Student: The target is 2-keto-4-pentenoate hydratase: MTQYDLAHRLVEARRQHRLIDAPPLDSLPPDAATAYAIQQAVIAGLGDSTGAWKIGAKAPGGAAAGAPIPASLVLPSPARAAHAGFFRVLVELEVAFRFAEAIEPRGRAYARDEVLSKVGVVLPTIEIVDSRFAEWPNVAPLAQLADAQNNGALITGHPVAYAGLARGFDFVSPELELSFDGNSLVPEATGNPAGDPRELLVWFVNHCAAMGITIEPEWTITTGSYVGAHNVDKPGIVRGHIDGLGDVEIELT

The starting binder is a nanobody: QVQLQESGGGLVQAGGSLRLSCAASGRLLFALRMGWFRQAPGKEREFVAAITWRKGTTNYADSVKGRFTISRDNAKNTVYLQMNSLKPEDTAVYYCAAYRLLGPDVMEAYWGQGTQVTVSS

Predicted complex (target, then binder):
């Protein structure tokens, strides 16, 4: 299966609301660059634009990855969406950023202080995790990367000026709550697997620059769950709070 | 709705100690922090100490750091303020608060009715 076949199948899975089979081993994207190309082809095939990105790593200083999120799946809080519109719903609570200005590709790397000086706002997000593959979660990592790293939607809270945050705000493990119909989903241990998610922003800016992608100030860049992922298998209200940033909410109908 | 009941105030001589308690009833899902604020006559209410409900992280005003200790008992939904080396300038009505932060300088809080602490010279 060529990269064009997988991208086309992923577009059709979304349009027809039908799960597809994960590619067999001999048809996987051969590398991350191919998986990233498939991500872009899916957005183009949907006739949508990029509205956000998800980024993450499994450990501090670990290999980072990301995926664009179609603008039509970026929903401002308070949001409503049909539960049946997803193949499955797992919810995650995250911190996201937007840059104050567009960031252009260039011939040399962006330094950390340079990247952070360009951050405009911080906001809480709920990510809905979903997969187009019937075999998920038993799907090869490069196939999941091609499938937008399992993104189903992103709910965005009200932004707070980055410069206005308290100096001691804990980006690694903020005080937080996530609930479904009033029942807490928060596990005993919380924290971003990547450590300080602002290091992911440094990676993201340089990743986009290397790929010739201009980062737009409208893009919400969400940086991974503090609480893991939690299955929500029925309609109801998911509410998140990140203390110092505010609330974010979606009703699943 | 959260309801807060303070206790433990009173009159004490300078250098003495008091222990305040604040018991919360109702759903604590709303509040992620509990703490103490105080208001002396003619002054604005000021922050004293807080503890986060889940992680137990403590925070203190500079004027009380090293003298006051906040702690919690989650099984009883209660926070305590141990006040040592009390000074006359600690004289105030002490209010318990259960609250969360919606942004910079924005809090959403339930307040207790207050308990008087008077430190004589």
């Amino acid at each position: 299966m060529t990269q064009y076949d997988l991208a086309h199948r992923l577009v059709e899975a979304r349009r027809q609301h039908r799960l597809i089979d994960a590619p067999p081993l001999d048809s996987l994207p051969p590398d991350a660059a191919t998986a990233y190309a498939i991500q872009q082809a899916v957005i183009a095939g949907l006739g949508d634009s990029t509205g956000a990105w998800k980024i993450g790593a499994k450990a501090p200083g670990g290999a980072a990855a990301g995926a664009p999120i179609p603008a039509s799946l970026v929903l401002p809080s308070p949001a409503r969406a049909a539960h049946a519109g997803f193949f499955r719903v797992l919810v995650e609570l995250e911190v996201a950023f937007r840059f104050a200005e567009a960031i252009e590709p260039r011939g040399r790397a962006y330094a950390r202080d340079e990247v952070l000086s360009k951050v405009g706002v911080v906001l809480p997000t709920i990510e809905i995790v979903d997969s187009r593959f019937a075999e998920w979660p038993n799907v090869a990592p490069l196939a999941q990367l091609a499938d937008a790293q399992n993104n189903g939607a992103l709910i965005t809270g009200h932004p707070v000026a980055y410069a206005g945050l308290a100096r001691g705000f804990d980006f690694v493990s903020p005080e937080l709550e996530l609930s479904f119909d009033g029942n807490s989903l928060v596990p005993e241990a919380t924290g971003n697997p990547a450590g300080d998610p602002r290091e992911l922003l440094v990676w993201f800016v340089n990743h986009c620059a290397a790929m010739g992608i201009t980062i737009e100030p409208e893009w919400t860049i969400t940086t991974g769950s503090y609480v893991g992922a939690h299955n929500v298998d029925k309609p109801g209200i998911v509410r998140g709070h990140i203390d110092g940033l505010g609330d974010v909410e979606i009703e699943l109908t | 709705q959260v309801q807060l009941q303070e206790s433990g105030g009173g009159l004490v001589q300078a250098g003495g100690s008091l222990r305040l308690s604040c018991a919360a009833s109702g759903r604590l899902l709303f509040a992620l922090r509990m703490g103490w604020f105080r208001q002396a006559p003619g002054k604005e209410r000021e922050f004293v100490a807080a503890i986060t409900w889940r992680k137990g992280t403590t925070n203190y005003a500079d004027s009380v750091k090293g003298r006051f200790t906040i702690s919690r008992d989650n099984a009883k939904n209660t926070v305590y303020l141990q006040m040592n080396s009390l000074k006359p300038e600690d004289t105030a009505v002490y209010y318990c608060a259960a609250y969360r932060l919606l942004g910079p300088d924005v809090m959403e809080a339930y307040w207790g009715q207050g308990t008087q602490v008077t430190v004589s010279s």

Where does it sit?

Tutor: Its three binding loops, CDR1 to CDR3, cover strands and loops around the target's H241 and acidic D170, E175, D243 and D247. Structures and binding verdicts alike are predictions from a scored model, not measurements. Substitutions are always in the binder, and the residues they touch are the target's.

Student: What about T52K+L102N?

Tutor: T52 in CDR2 hydrogen-bonds to E175, while L102 in CDR3 grazes H241 and G244 through D247. The score is essentially unchanged, so the starting design stays. K52 rests against E175 without that bond, but the binder's R54 gains a backbone bond there, perhaps compensating.

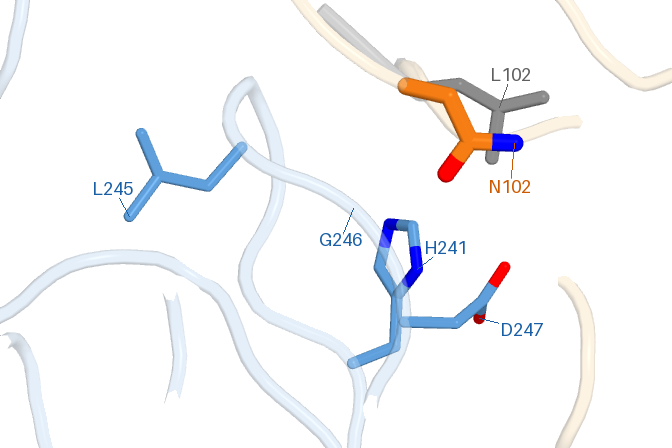
L102N, old side chain gray and new orange, with target H241, L245, G246 and D247 in blue. The close-ups each come from a single predicted structure, whose polar contacts are dashed; the description keeps to bonds found in a majority of the models.

Student: And T52G+L101G?

Tutor: T52 bonds to E175, and the backbone of L101 in CDR3 bonds to H241, D243 and G244. This design is predicted to bind far worse. It has no reliable placement; two glycines may leave the loops too flexible.

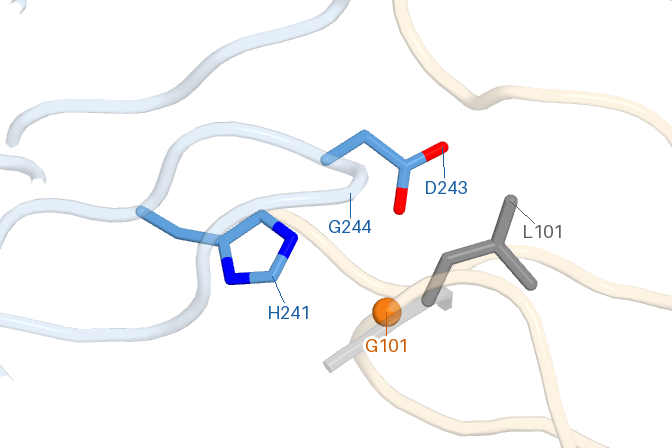
L101G with target H241, D243 and G244.

Student: What does R27K+L29F do?

Tutor: Both CDR1 residues only brush G182. The design is about level by the score and is not kept. K27 has no stable partner and F29 skims E177 and G182, suggesting both remain peripheral.

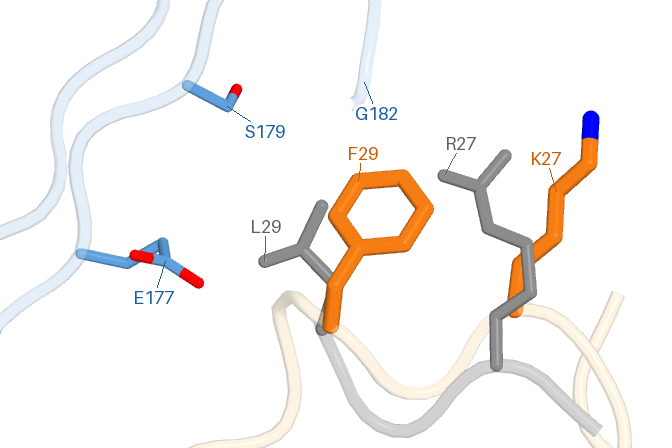
R27K+L29F with target E177, S179 and G182.

Student: How about L32K+T52Q?

Tutor: L32 in CDR1 nestles against L176, H241 and D243, and T52 bonds to E175. The pair is far inferior by the score, with no dependable pose. Burying a lysine's charge may be costly, though neither substitution is isolated.

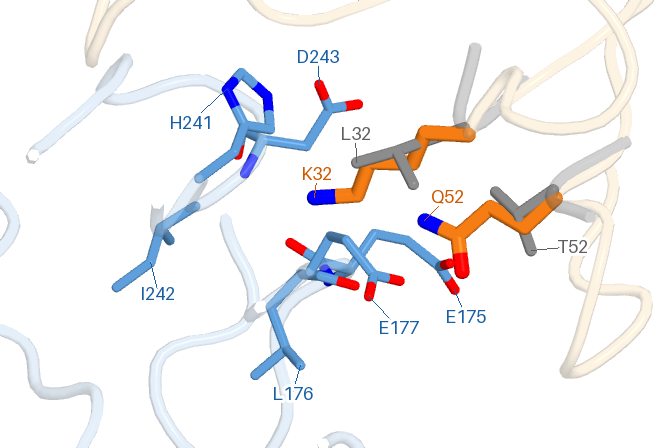
L32K+T52Q overlaid on the earlier pose, with target E175, L176, H241 and D243.

Student: And L102Q+P104R?

Tutor: L102 grazes H241 and G244 through D247, while P104, also in CDR3, lies against V160 and G164. Predicted to bind better, this becomes the best design so far. Q102 settles against L245 and G246, and R104 hydrogen-bonds to the backbone of G164 and L165. Long polar side chains plausibly suit this exposed backbone.

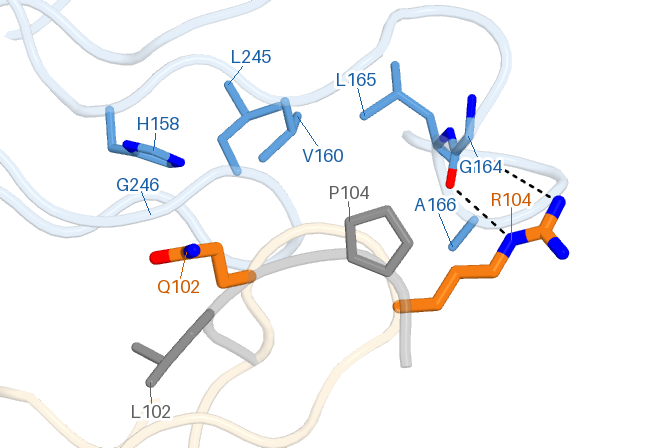
L102Q+P104R with target V160, G164, L165, L245 and G246.

Student: What about F30Y+R100T?

Tutor: F30 in CDR1 and R100 in CDR3 both touch H241, and R100 forms a salt bridge with D247. The result is inferior by the score to the best design so far. Y30 trades H241 for E177, R239 and a hydrogen bond to S179. T100 keeps H241 but loses the bridge, which may outweigh those gains.

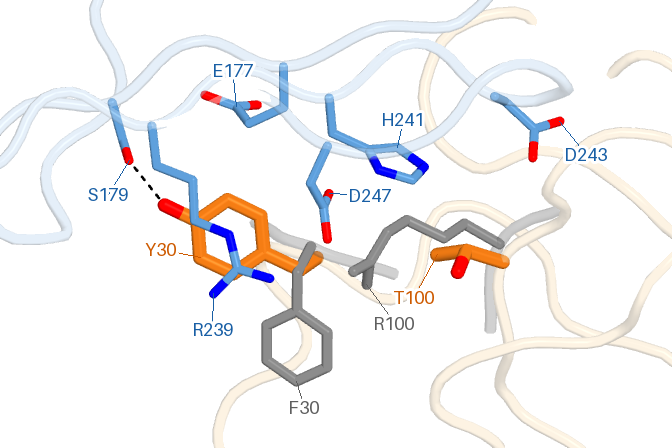
F30Y+R100T with target E177, S179, R239, H241 and D247.

Student: How does R27F+L29V fare?

Tutor: R27 now brushes S184, and L29 leans on E177 and G182. Predicted binding is far worse. Neither replacement holds a steady contact, and the binder's F30 loses H241. Valine may be too short to support this edge of CDR1.

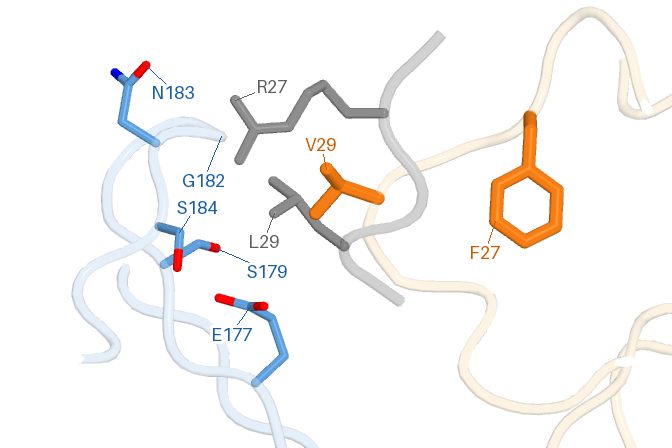
R27F+L29V with target E177, G182 and S184.

Student: And R100I+R104N?

Tutor: R100 touches H241 and pairs with D247, while R104 bonds to G164 and L165. By the score, the design is inferior. I100 lies against H241 and G246, and N104 has no steady partner. A new salt bridge from the binder's E108 to the target's R239 apparently cannot replace what the arginines supply.

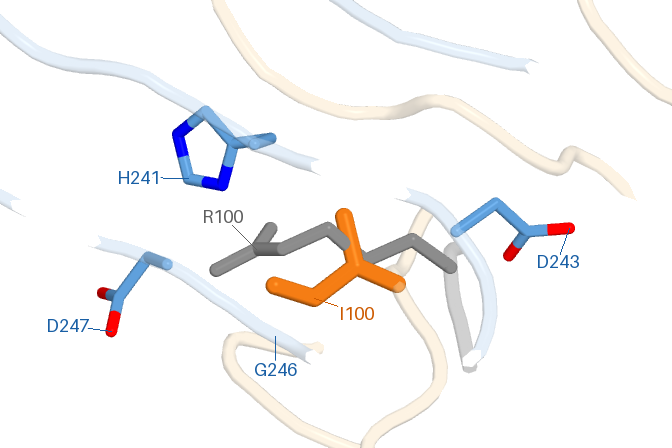
R100I with target H241, D243, G246 and D247.

Student: What happens with F30W+K55R?

Tutor: F30 touches H241. K55 in CDR2 forms a salt bridge with D170 and hydrogen bonds with S173 and E175. The design is predicted to bind far worse. W30 spans E177, R239 and H241, while R55 loses the bridge and the S173 bond. Geometry may matter as much as charge, although tryptophan's bulk could also be responsible.

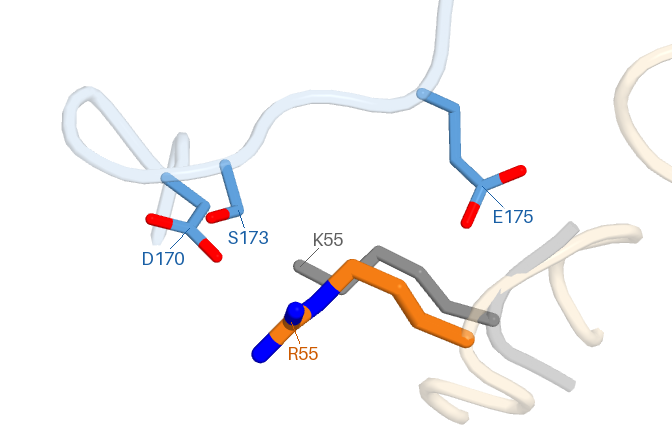
K55R with target D170, S173 and E175.

Student: And T52S+Q102L?

Tutor: T52 bonds to E175, and Q102 rests on L245 and G246. This one is inferior by the score. S52 preserves the bond, but L102 makes only glancing contacts, and the binder's G103 loses its backbone bond to G244. That points tentatively to position 102.

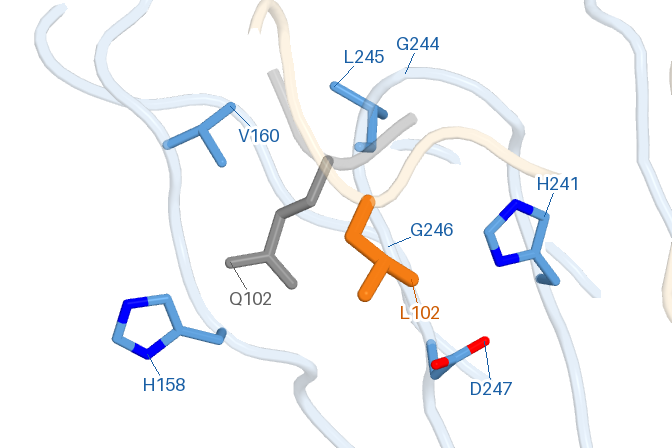
Q102L with target V160, H241 and G244 through D247.

Student: What about L29Y+R54Y?

Tutor: L29 touches E177 and G182. R54 in CDR2 bonds to E175 and L176, touches V186 and forms a salt bridge with E177. The prediction is far worse binding, with no trustworthy pose. Two bulky rings and one less positive charge may fit this acidic patch poorly.

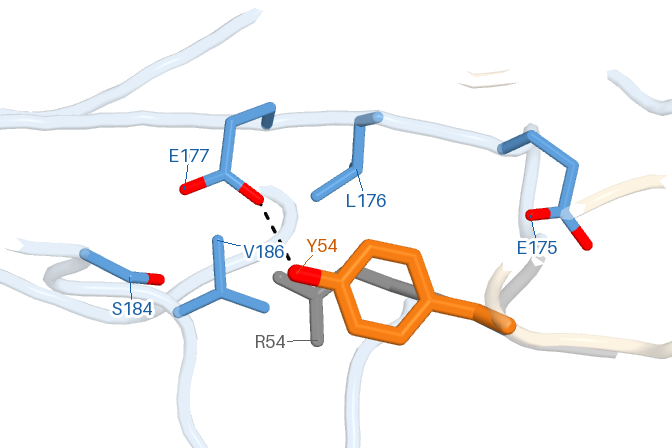
R54Y with target E175, L176, E177 and V186.

Student: And M107I?

Tutor: M107 in CDR3 lies against D247. The substitution is superior by the score and joins the best design so far. I107 only grazes D247, and the binder's L101 loses its backbone bond to D243, so the contacts do not explain the gain.

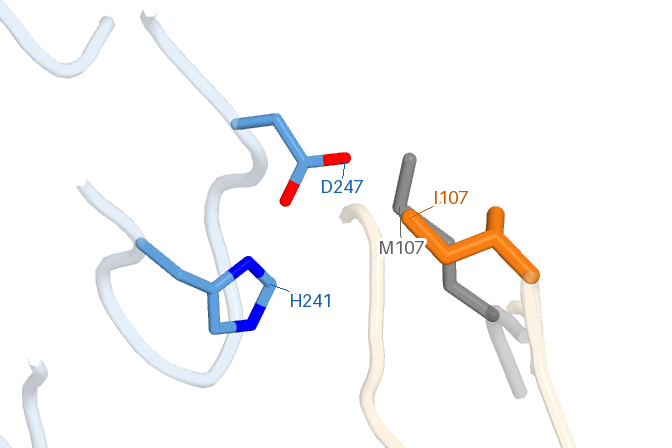
M107I with target H241 and D247.

Student: What does Q102L do alone?

Tutor: Q102 now rests on G246. With leucine, the design is predicted to bind far worse. L102 touches V160 and L245, but its neighbours L101 and G103 lose backbone bonds to the target's H241 and L245, respectively. Glutamine probably helps the loop sit where those bonds can form.

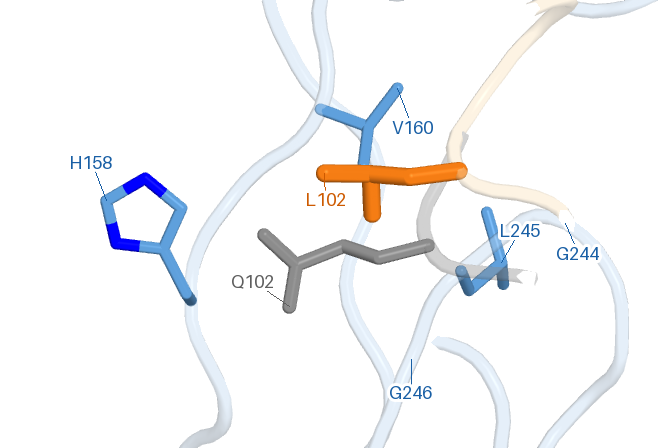
Q102L with target H158, V160, G244, L245 and G246.

Student: And R104F?

Tutor: R104 bonds to the backbone of G164 and L165. Phenylalanine is far inferior by the score. It rests on A166, but its ring cannot donate those hydrogen bonds. Since the shorter asparagine also misses them, the position seems to need both reach and donors.

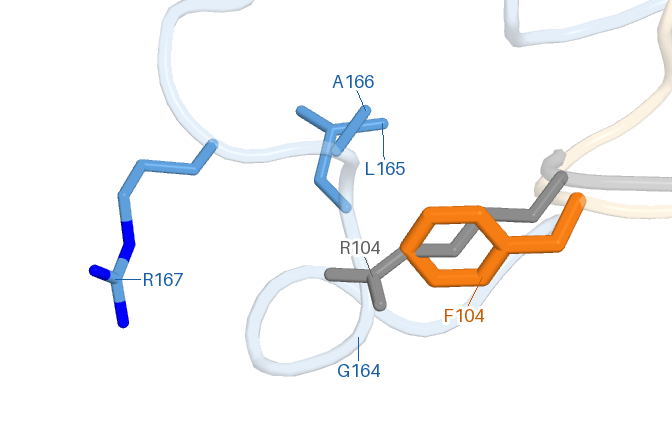
R104F with target G164, L165, A166 and R167.

Student: How about L101Y?

Tutor: L101 bonds through its backbone to H241. Predicted binding is worse. Y101 instead touches D243 and G244, with a backbone bond to the latter, while the binder's R104 loses its bond to G164. The larger ring may nudge CDR3 out of position.

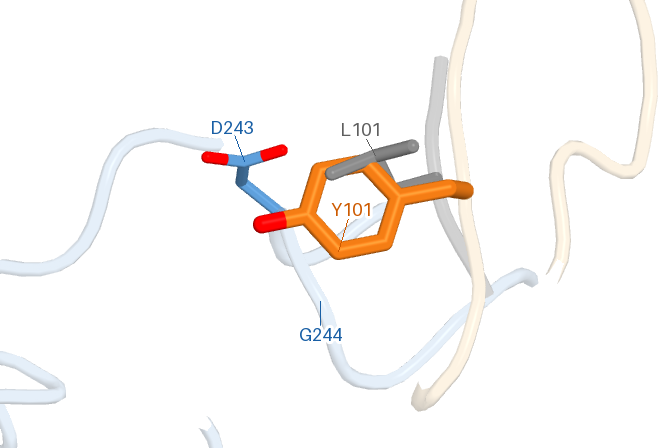
L101Y with target D243 and G244.

Student: And L32F?

Tutor: L32 sits among E175, L176, H241 and D243. The design is far inferior by the score. The pose shifts, F32 finds no stable contact, and the binder's L29 and F30 lose E177. The space probably fits leucine but not a rigid ring.

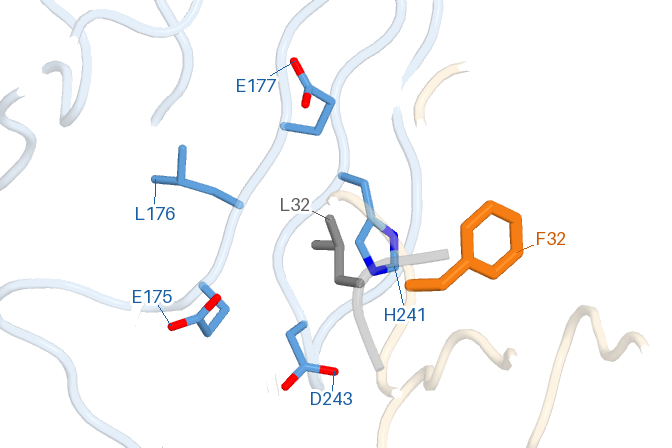
L32F with target E175, L176, E177, H241 and D243.

Student: Which design is best overall?

Tutor: The one carrying L102Q+P104R+M107I, which has a confidently modelled interface and is predicted to bind far better than the start: QVQLQESGGGLVQAGGSLRLSCAASGRLLFALRMGWFRQAPGKEREFVAAITWRKGTTNYADSVKGRFTISRDNAKNTVYLQMNSLKPEDTAVYYCAAYRLQGRDVIEAYWGQGTQVTVSS

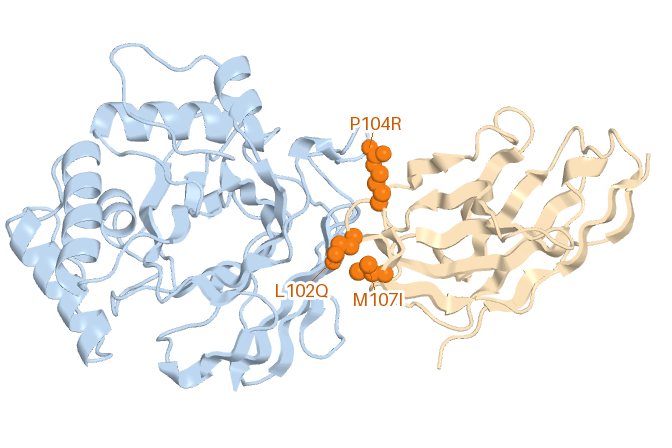
The final complex, target pale blue and binder pale orange, with substituted side chains as orange spheres.

Student: What does this target want from a binder?

Tutor: The predictions favor positive side chains facing its acids: binder R33, K55 and R100 against target D243, D170 and D247, respectively. They favor leucine at 32 and phenylalanine at 30 around the target's H241, and CDR2 hydrogen bonds converging on its E175. In CDR3, they favor backbone bonds from L101 and G103, glutamine between them, a long hydrogen-bond donor at 104 and, for unclear reasons, isoleucine at 107.

Single substitutions argue against phenylalanine at 32 or 104, tyrosine at 101 and leucine at 102. Paired ones suggest, less certainly, avoiding a charge at 32, a shorter side chain at 29, extra glycines in the contact loops, and replacement of R54, K55 or R100.